# Designing a minibinder against kininogen-1

The target was a cystatin kininogen-type domain of human kininogen-1.

Target sequence: CNDKDLFKAVDAALKKYNSQNQSNNQFVLYRITEATKTVGSDTFYSFKYEIKEGDCPVQSGKTWQDCEYKDAAKAATGECTATVGKRSSTKFSVATQTCQITPAE

Starting binder: DVPIVTFSTREMLNDALEELQEYMDKKIGNLTGEQKRRAREAVEEIKEIIEENPNMDVMEIMSMLRRAYREVLAEDSN

Structure prediction before any mutation:
């Protein structure tokens, strides 16, 4: 069985990044490269993920799932590491996140 | 002390597929029962593609999903 909460945690991290980043466009998820889940009294997800600049303006009202990658020659890319805590079945809180962005050529 | 679960690439891609399928269902809204069944058949095909291509990116999965849902919706236009 799949653990759907990993992707929800990644979604929460990326949405927070997009809400805080200074780019004109939202970044879109490219890959999740490493992920672990720690289950104790609270559940935490630690993961690395890769992102690419999408074609949707930050102020478009869309979420990253509705955007496509921008043209590869013009798209910035990023590599992120995050830790996200599960607060309930539907609420995920981003504890830490660090992204390194490589601008378009 | 606490259990640590490591996710494989296949698990991460399958998780993405299932969550993106739920996203598509919610975004499109009122799919008929037949359309839902056909979409599930397409998702099973995508799972097989993931099995053979563990280096797929998330937008490739989303692209396949968008195409599948477009085709399911278009079947009523014939």
């Amino acid at each position: 069985c799949n653990d759907k909460d990993l992707f929800k945690a990644v979604d929460a991290a990326l949405k927070k990044y997009n809400s805080q980043n200074q780019s004109n466009n939202q970044f879109v998820l490219y890959r999740i490269t490493e992920a672990t889940k720690t289950v104790g009294s609270d559940t935490f997800y630690s993961f690395k993920y890769e992102i690419k600049e999408g074609d949707c303006p930050v102020q478009s009202g869309k979420t990253w799932q509705d955007c496509e990658y921008k043209d590869a020659a013009k798209a910035a890319t990023g590599e992120c590491t995050a830790t996200v805590g599960k607060r309930s079945s539907t609420k995920f809180s981003v504890a830490t996140q660090t992204c390194q962005i490589t601008p378009a050529e | 002390d606490v259990p640590i679960v490591t996710f494989s690439t296949r698990e991460m891609l399958n998780d993405a597929l299932e969550e993106l399928q739920e996203y598509m269902d919610k975004k499109i809204g009122n799919l008929t029962g037949e359309q839902k069944r056909r979409a599930r058949e397409a998702v099973e095909e995508i799972k097989e593609i993931i099995e053979e291509n563990p280096n797929m990116d998330v937008m490739e999965i989303m692209s396949m999903l968008r195409r599948a849902y477009r085709e399911v919706l278009a079947e009523d236009s014939n």

Every structure and outcome here is a computed prediction, with no binding experiment behind it.

1. With E19Y and M59W, predicted affinity stayed about level with that of the starting binder, which remained the parent. Y19 kept the glutamate's contacts with target F7 and K8 and added hydrogen bonds to target D11 and Q65. W59 traded target V28 and W64 for hydrogen bonds to Y30, while binder D57 let go of target Y30 and Y69. Gains and losses may have cancelled.

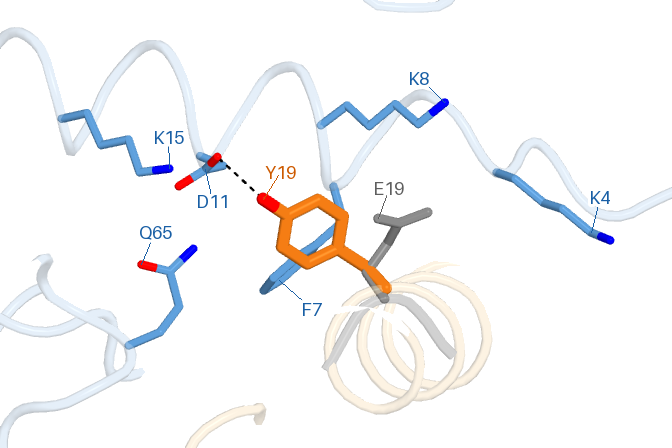
E19Y beside target F7, K8, D11 and Q65, with the old side chain gray, the new one orange and target residues blue. The close-ups each come from a single predicted structure, whose polar contacts are dashed; a bond that most other predictions lack is treated as absent in the text.

2. D15R, E22D and M59L in the binder greatly weakened predicted binding and were dropped. In the parent, D15 grazed the start of the target's helix, E22 formed a salt bridge with target K4, and M59 lay against target V28, W64 and Y69. The mutant could not be placed reliably, so crowding by arginine or a too-short aspartate are only possibilities.

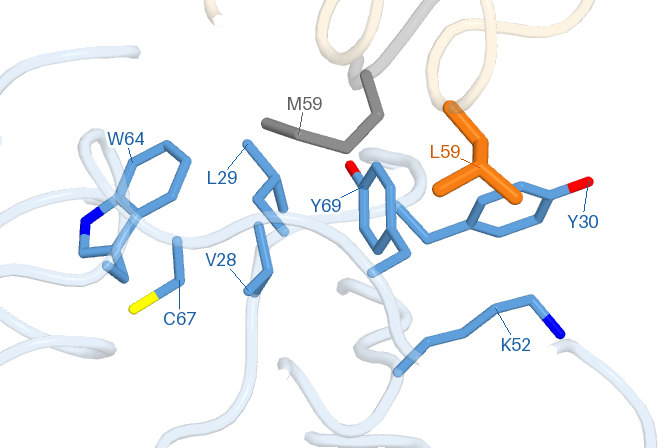
M59L among target V28, Y30, W64 and Y69.

3. The predicted effect of I4S and E18Y on binding was strongly negative, and the parent stayed. Binder I4 had rested on target T36, while E18 had hydrogen-bonded to target N2 and leaned on K4. Serine offers less nonpolar surface than isoleucine, but with no trustworthy model of the new complex, neither mutation could be singled out.

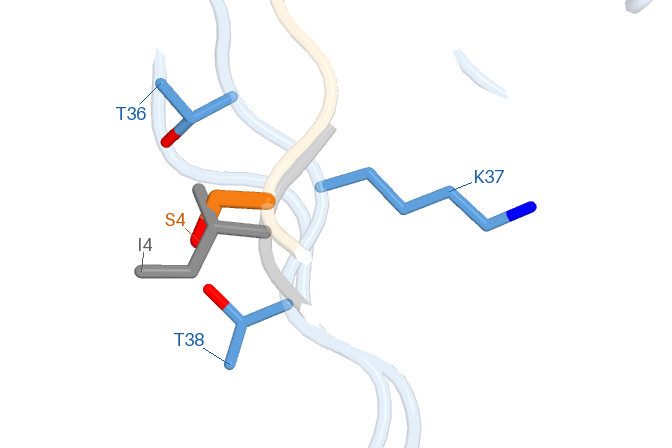
I4S next to target T36, K37 and T38.

4. The binder bearing V5H and D15S outperformed the parent in the prediction and replaced it. H5 kept valine's backbone hydrogen bond to target K37. Where D15 had made only glancing contact, S15 hydrogen-bonded to the backbone of target D3 and F7 and touched L6. Nearby, binder M12 spread onto target T33, E34 and A35. A small hydroxyl side chain plausibly let the binder's first helix settle closer, though serine was not tested alone.

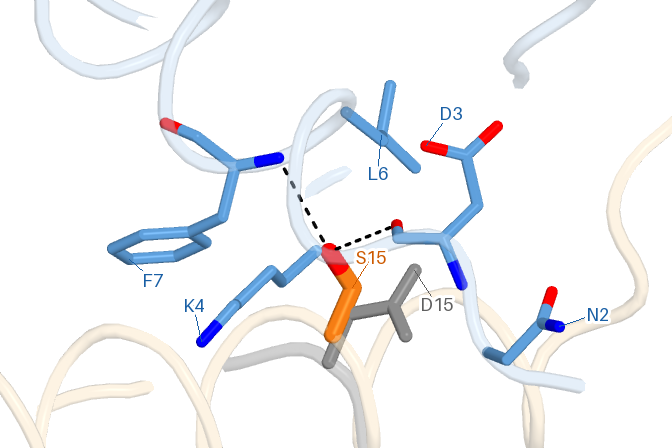
D15S with target D3, K4, L6 and F7.

5. With F7G, E19Q and M59F applied, modelled binding was sharply reduced, and all were discarded. Binder F7 had nestled among target D3, L6, A35, T36, K37 and Y45, spanning helix and strands. Glycine leaves nothing to fill that space, a plausible cause. However, no dependable structure emerged, and the other mutations also altered contact residues: E19 had touched target F7 and K8, and M59 target V28, W64 and Y69.

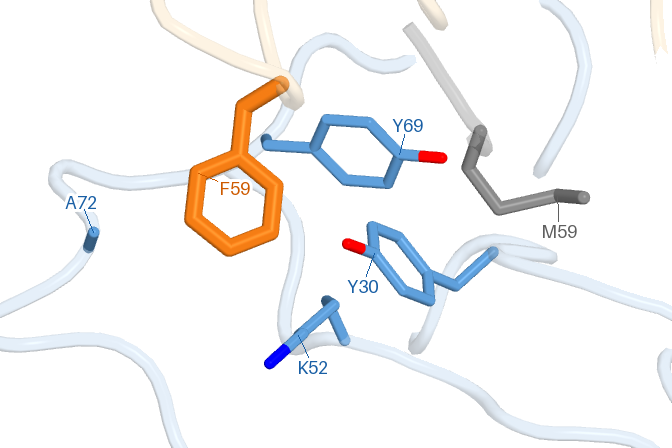
M59F near target Y30, K52, Y69 and A72, with the old binder laid onto the new pose.

6. Given F7Y, E19G and M24Y, predicted affinity increased, and this design became the parent. Y7 kept the backbone bond to target A35 and most of the ring's packing. G19 largely gave up the glutamate's contacts. Y24 reached the backbone of target Q65 with a hydrogen bond, where methionine had made no lasting contact, and binder L20 gained target W64 and Q65. Tyrosine's length and hydroxyl may have secured this end of the helix, but the credit could not be divided.

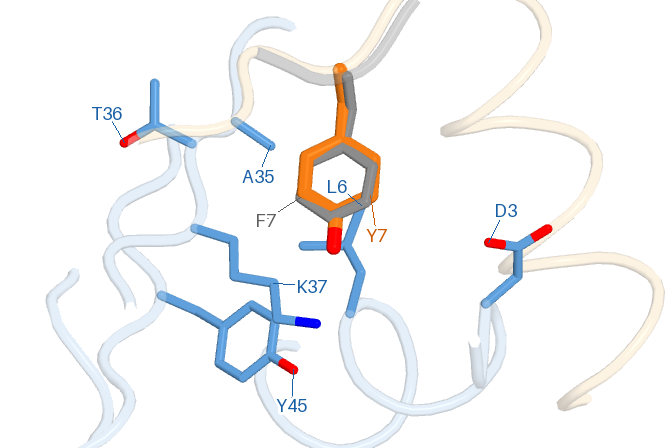
F7Y among target L6, A35, T36, K37 and Y45.

7. S15N, G19E and Y24M in the binder weakened computed binding severely and were not kept. N15 preserved serine's hydrogen bonds but shifted from target L6 to K4. E19 regained target F7 and K8, while M24 lost the bond to target Q65 and binder L20 slipped off target W64 and Q65. Tyrosine at binder position 7 was evidently not enough to hold the previous gain, suggesting that small residues at 15 and 19, Y24, or some combination mattered.

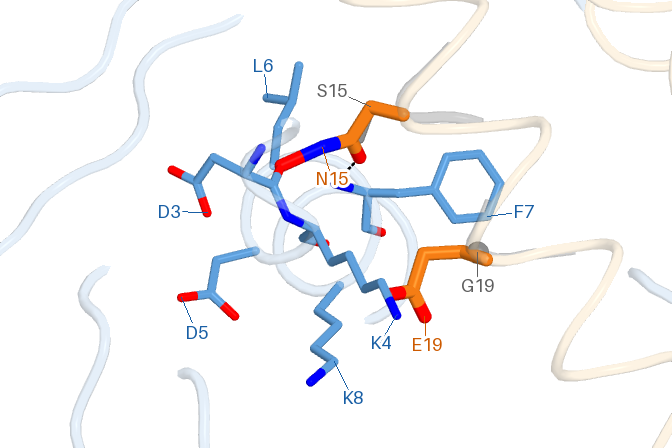
S15N and G19E facing target D3, K4, L6, F7 and K8.

8. The effect of Y7D and M62R on modelled binding was heavily negative, so the parent stood. R62 exchanged methionine's packing on target V28, Q65 and Y69 for a salt bridge to E68 and a hydrogen bond to the C67 backbone. D7 lost all the ring's steady contacts, and the binder's strand slid by one residue: V2 and I4 replaced P3 and H5 as partners of target V39 and K37. The ring had probably helped hold that strand in register.

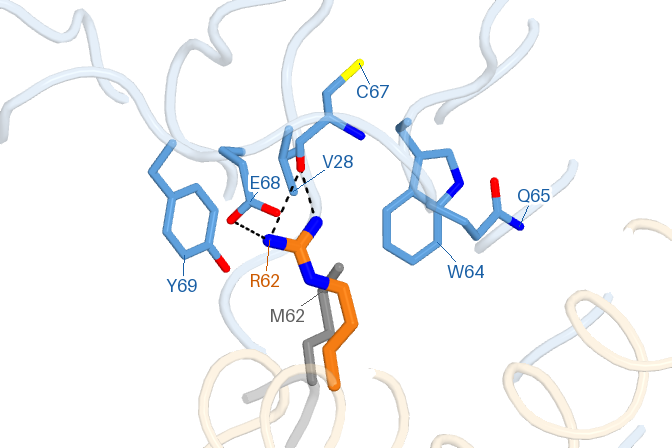
M62R with target V28, Q65, C67, E68 and Y69.

9. The binder bearing I4V, Y7F and D57P was predicted to perform like the parent, which was retained. V4 settled on target T36, and binder F7 kept tyrosine's contacts while adding target Y45. P57 lay against target Y30 and R31 without aspartate's hydrogen bond or salt bridge. Barring offsetting effects, the ring at position 7 mattered more than its hydroxyl, and the charge at 57 was dispensable.

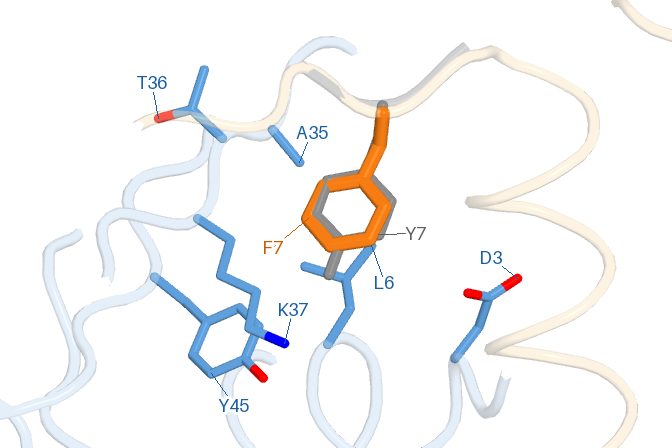
Y7F among target L6, A35, T36, K37 and Y45.

10. With V2W, M12Y and E22Q applied, expected binding was slightly reduced, and the design was set aside. W2 added target G40 to valine's contact with T38. Y12 hydrogen-bonded to the backbone of target I32 but lost methionine's contacts with L6, E34 and A35, and neutral Q22 gave up the salt bridge to target K4. Either the stiffer side chain at 12 or the missing charge could explain the small cost.

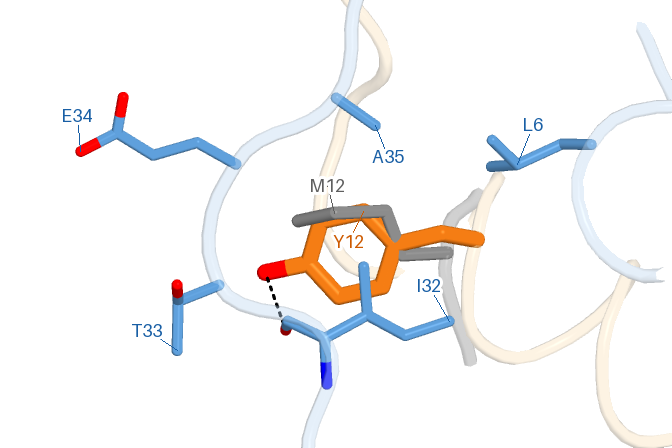
M12Y beside target L6, I32, T33, E34 and A35.

11. After I4Y, M12K and Y23T, predicted affinity fell steeply, and none was carried forward. Binder I4 had only brushed the target, but M12 had occupied a largely nonpolar patch around target L6, I32 and A35, and Y23 had hydrogen-bonded to target T63 and D66. Burying lysine's charge would probably be costly, and threonine lacks tyrosine's reach, although the new complex was too uncertain to confirm either idea.

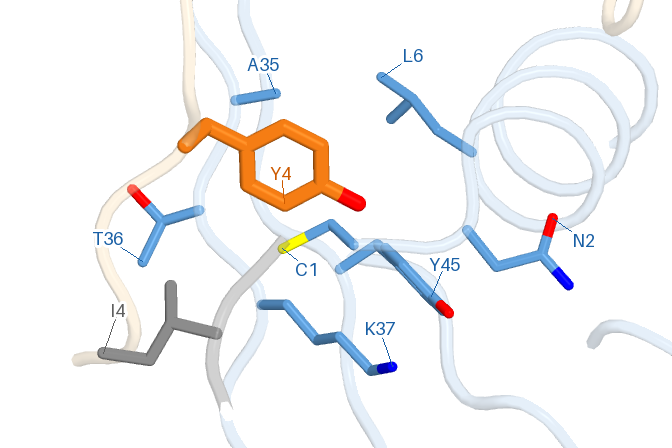
I4Y near target L6, A35, T36, K37 and Y45, with the old binder laid onto the new pose.

12. I4Q, Y23F and D57Y in the binder weakened predicted binding, leaving the parent in place. F23 still lay against target Q65 and D66 but, lacking a hydroxyl, lost the hydrogen bonds to T63 and D66. Q4 touched target T38, and Y57 replaced the salt bridge to target R31 with a hydrogen bond and packing. The missing hydroxyl was a reasonable suspect, though bulk at 57 may also have hurt.

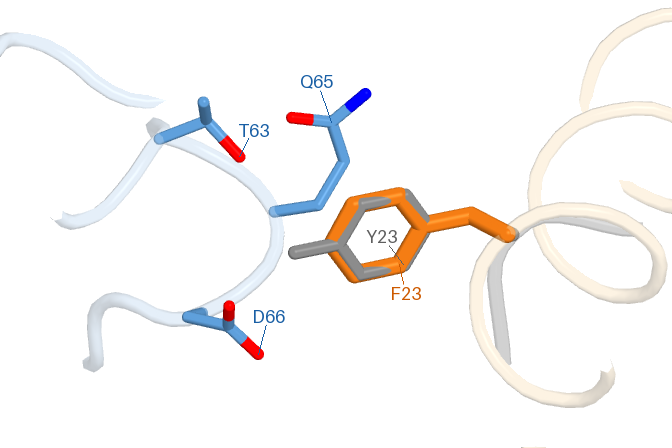
Y23F with target T63, Q65 and D66.

13. The computed effect of E18Y, E52K and D57T on binding was positive, and all three passed into the new parent. Y18 leaned on target K4 as glutamate had, and position 52 stayed out of steady contact. T57 still touched target Y30 but lost aspartate's polar bonds to Y30 and R31. Binder E22 gained packing on target K4 and a salt bridge to K8. That may have helped; the mutated residues' own contacts did not explain the improvement.

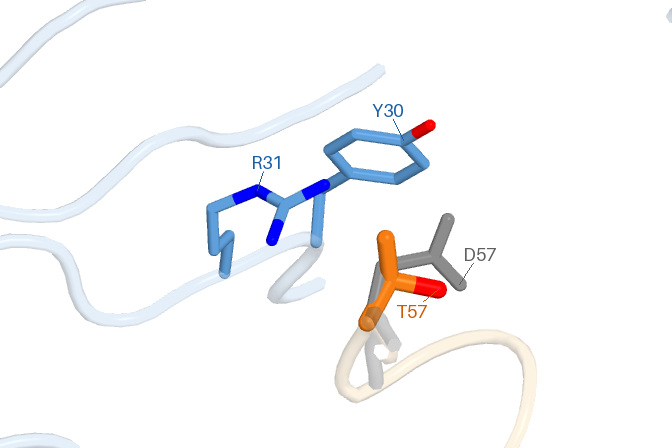
D57T beside target Y30 and R31.

14. The binder bearing M12I, A16W and T57Y fell far short of the parent in the prediction and was rejected. A16 had touched only target F7, whereas W16 also reached V10, L29, I32 and W64. Y57 added a hydrogen bond to target R31, and I12 lost target T33 and E34. Along the first helix, binder S15 lost its bond to target F7, Y18 left target K4, and E22 released target K8. Despite its extra contacts, tryptophan may have wedged the helices apart.

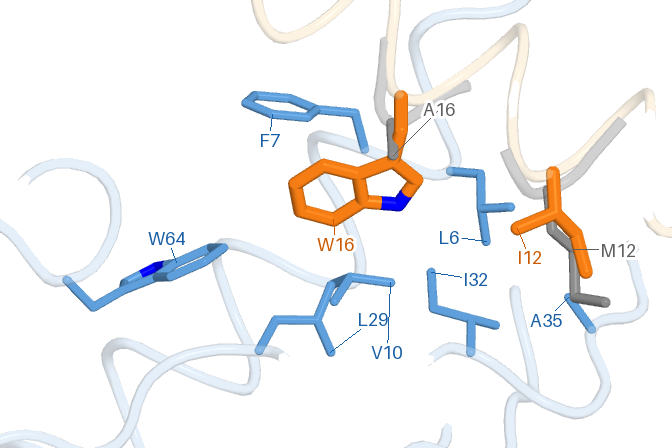
M12I and A16W among target L6, F7, V10, L29, I32 and W64.

15. With V2P, I4T and E51D applied, predicted binding was roughly maintained, and the parent was kept. P2 touched target T38 as valine had, T4 kept target T36 and added a hydrogen bond to T38, and position 51 made no lasting contact either way. Binder E22 lost its bridge to target K8. The binder's N-terminal side chains seemed tolerant, perhaps because this segment binds largely through its backbone.

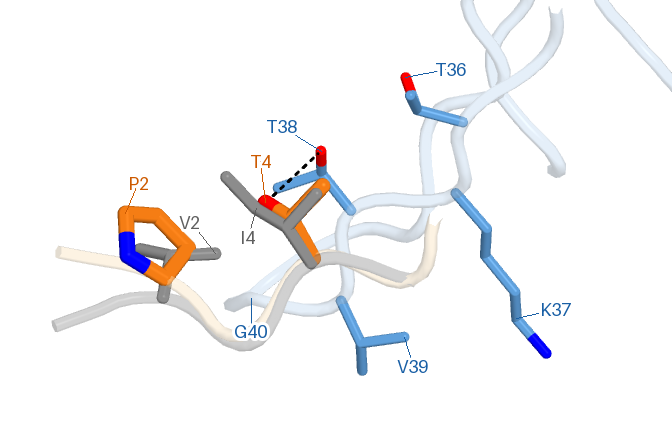
I4T and V2P along target T36, K37, T38 and V39.

The best design was design 13, carrying V5H, F7Y, D15S, E18Y, E19G, M24Y, E52K and D57T. It was predicted to bind far better than the starting binder, with a confidently modelled interface.

Final binder: DVPIHTYSTREMLNSALYGLQEYYDKKIGNLTGEQKRRAREAVEEIKEIIEKNPNMTVMEIMSMLRRAYREVLAEDSN

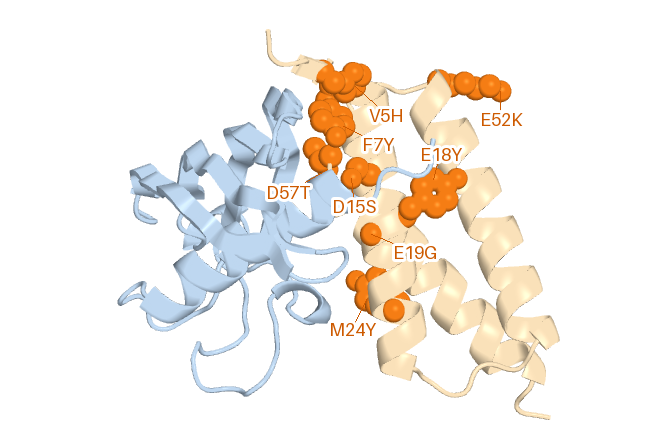
The final complex, with the target pale blue, the binder pale orange and side chains that differ from the start as orange spheres.

The predictions favored a binder whose N-terminal segment pairs, backbone to backbone, with target A35, K37 and V39. Beside that pairing, they favored phenylalanine or tyrosine at binder position 7 and a flexible, nonpolar methionine at 12 against target L6, I32 and A35. Facing the target's helix around F7, small residues fared best: S15, A16 and G19, with L20 supplying nonpolar contact and acidic E22 meeting target K4 and K8. Tyrosines at binder 23 and 24 provided hydrogen bonds to target T63, Q65 and D66. Binder V58, M59 and M62 covered target V28 to Y30, W64 and Y69, while binder K27 and R66 paired with target D66 and E68.

The predictions disfavored designs that removed the ring at binder position 7, put a charge at 12, enlarged S15 or A16, or replaced Y23, although each of these mutations came with others. Extra contacts alone were a poor guide: several designs gained them and were predicted to bind no better, or much worse, as existing ones were lost.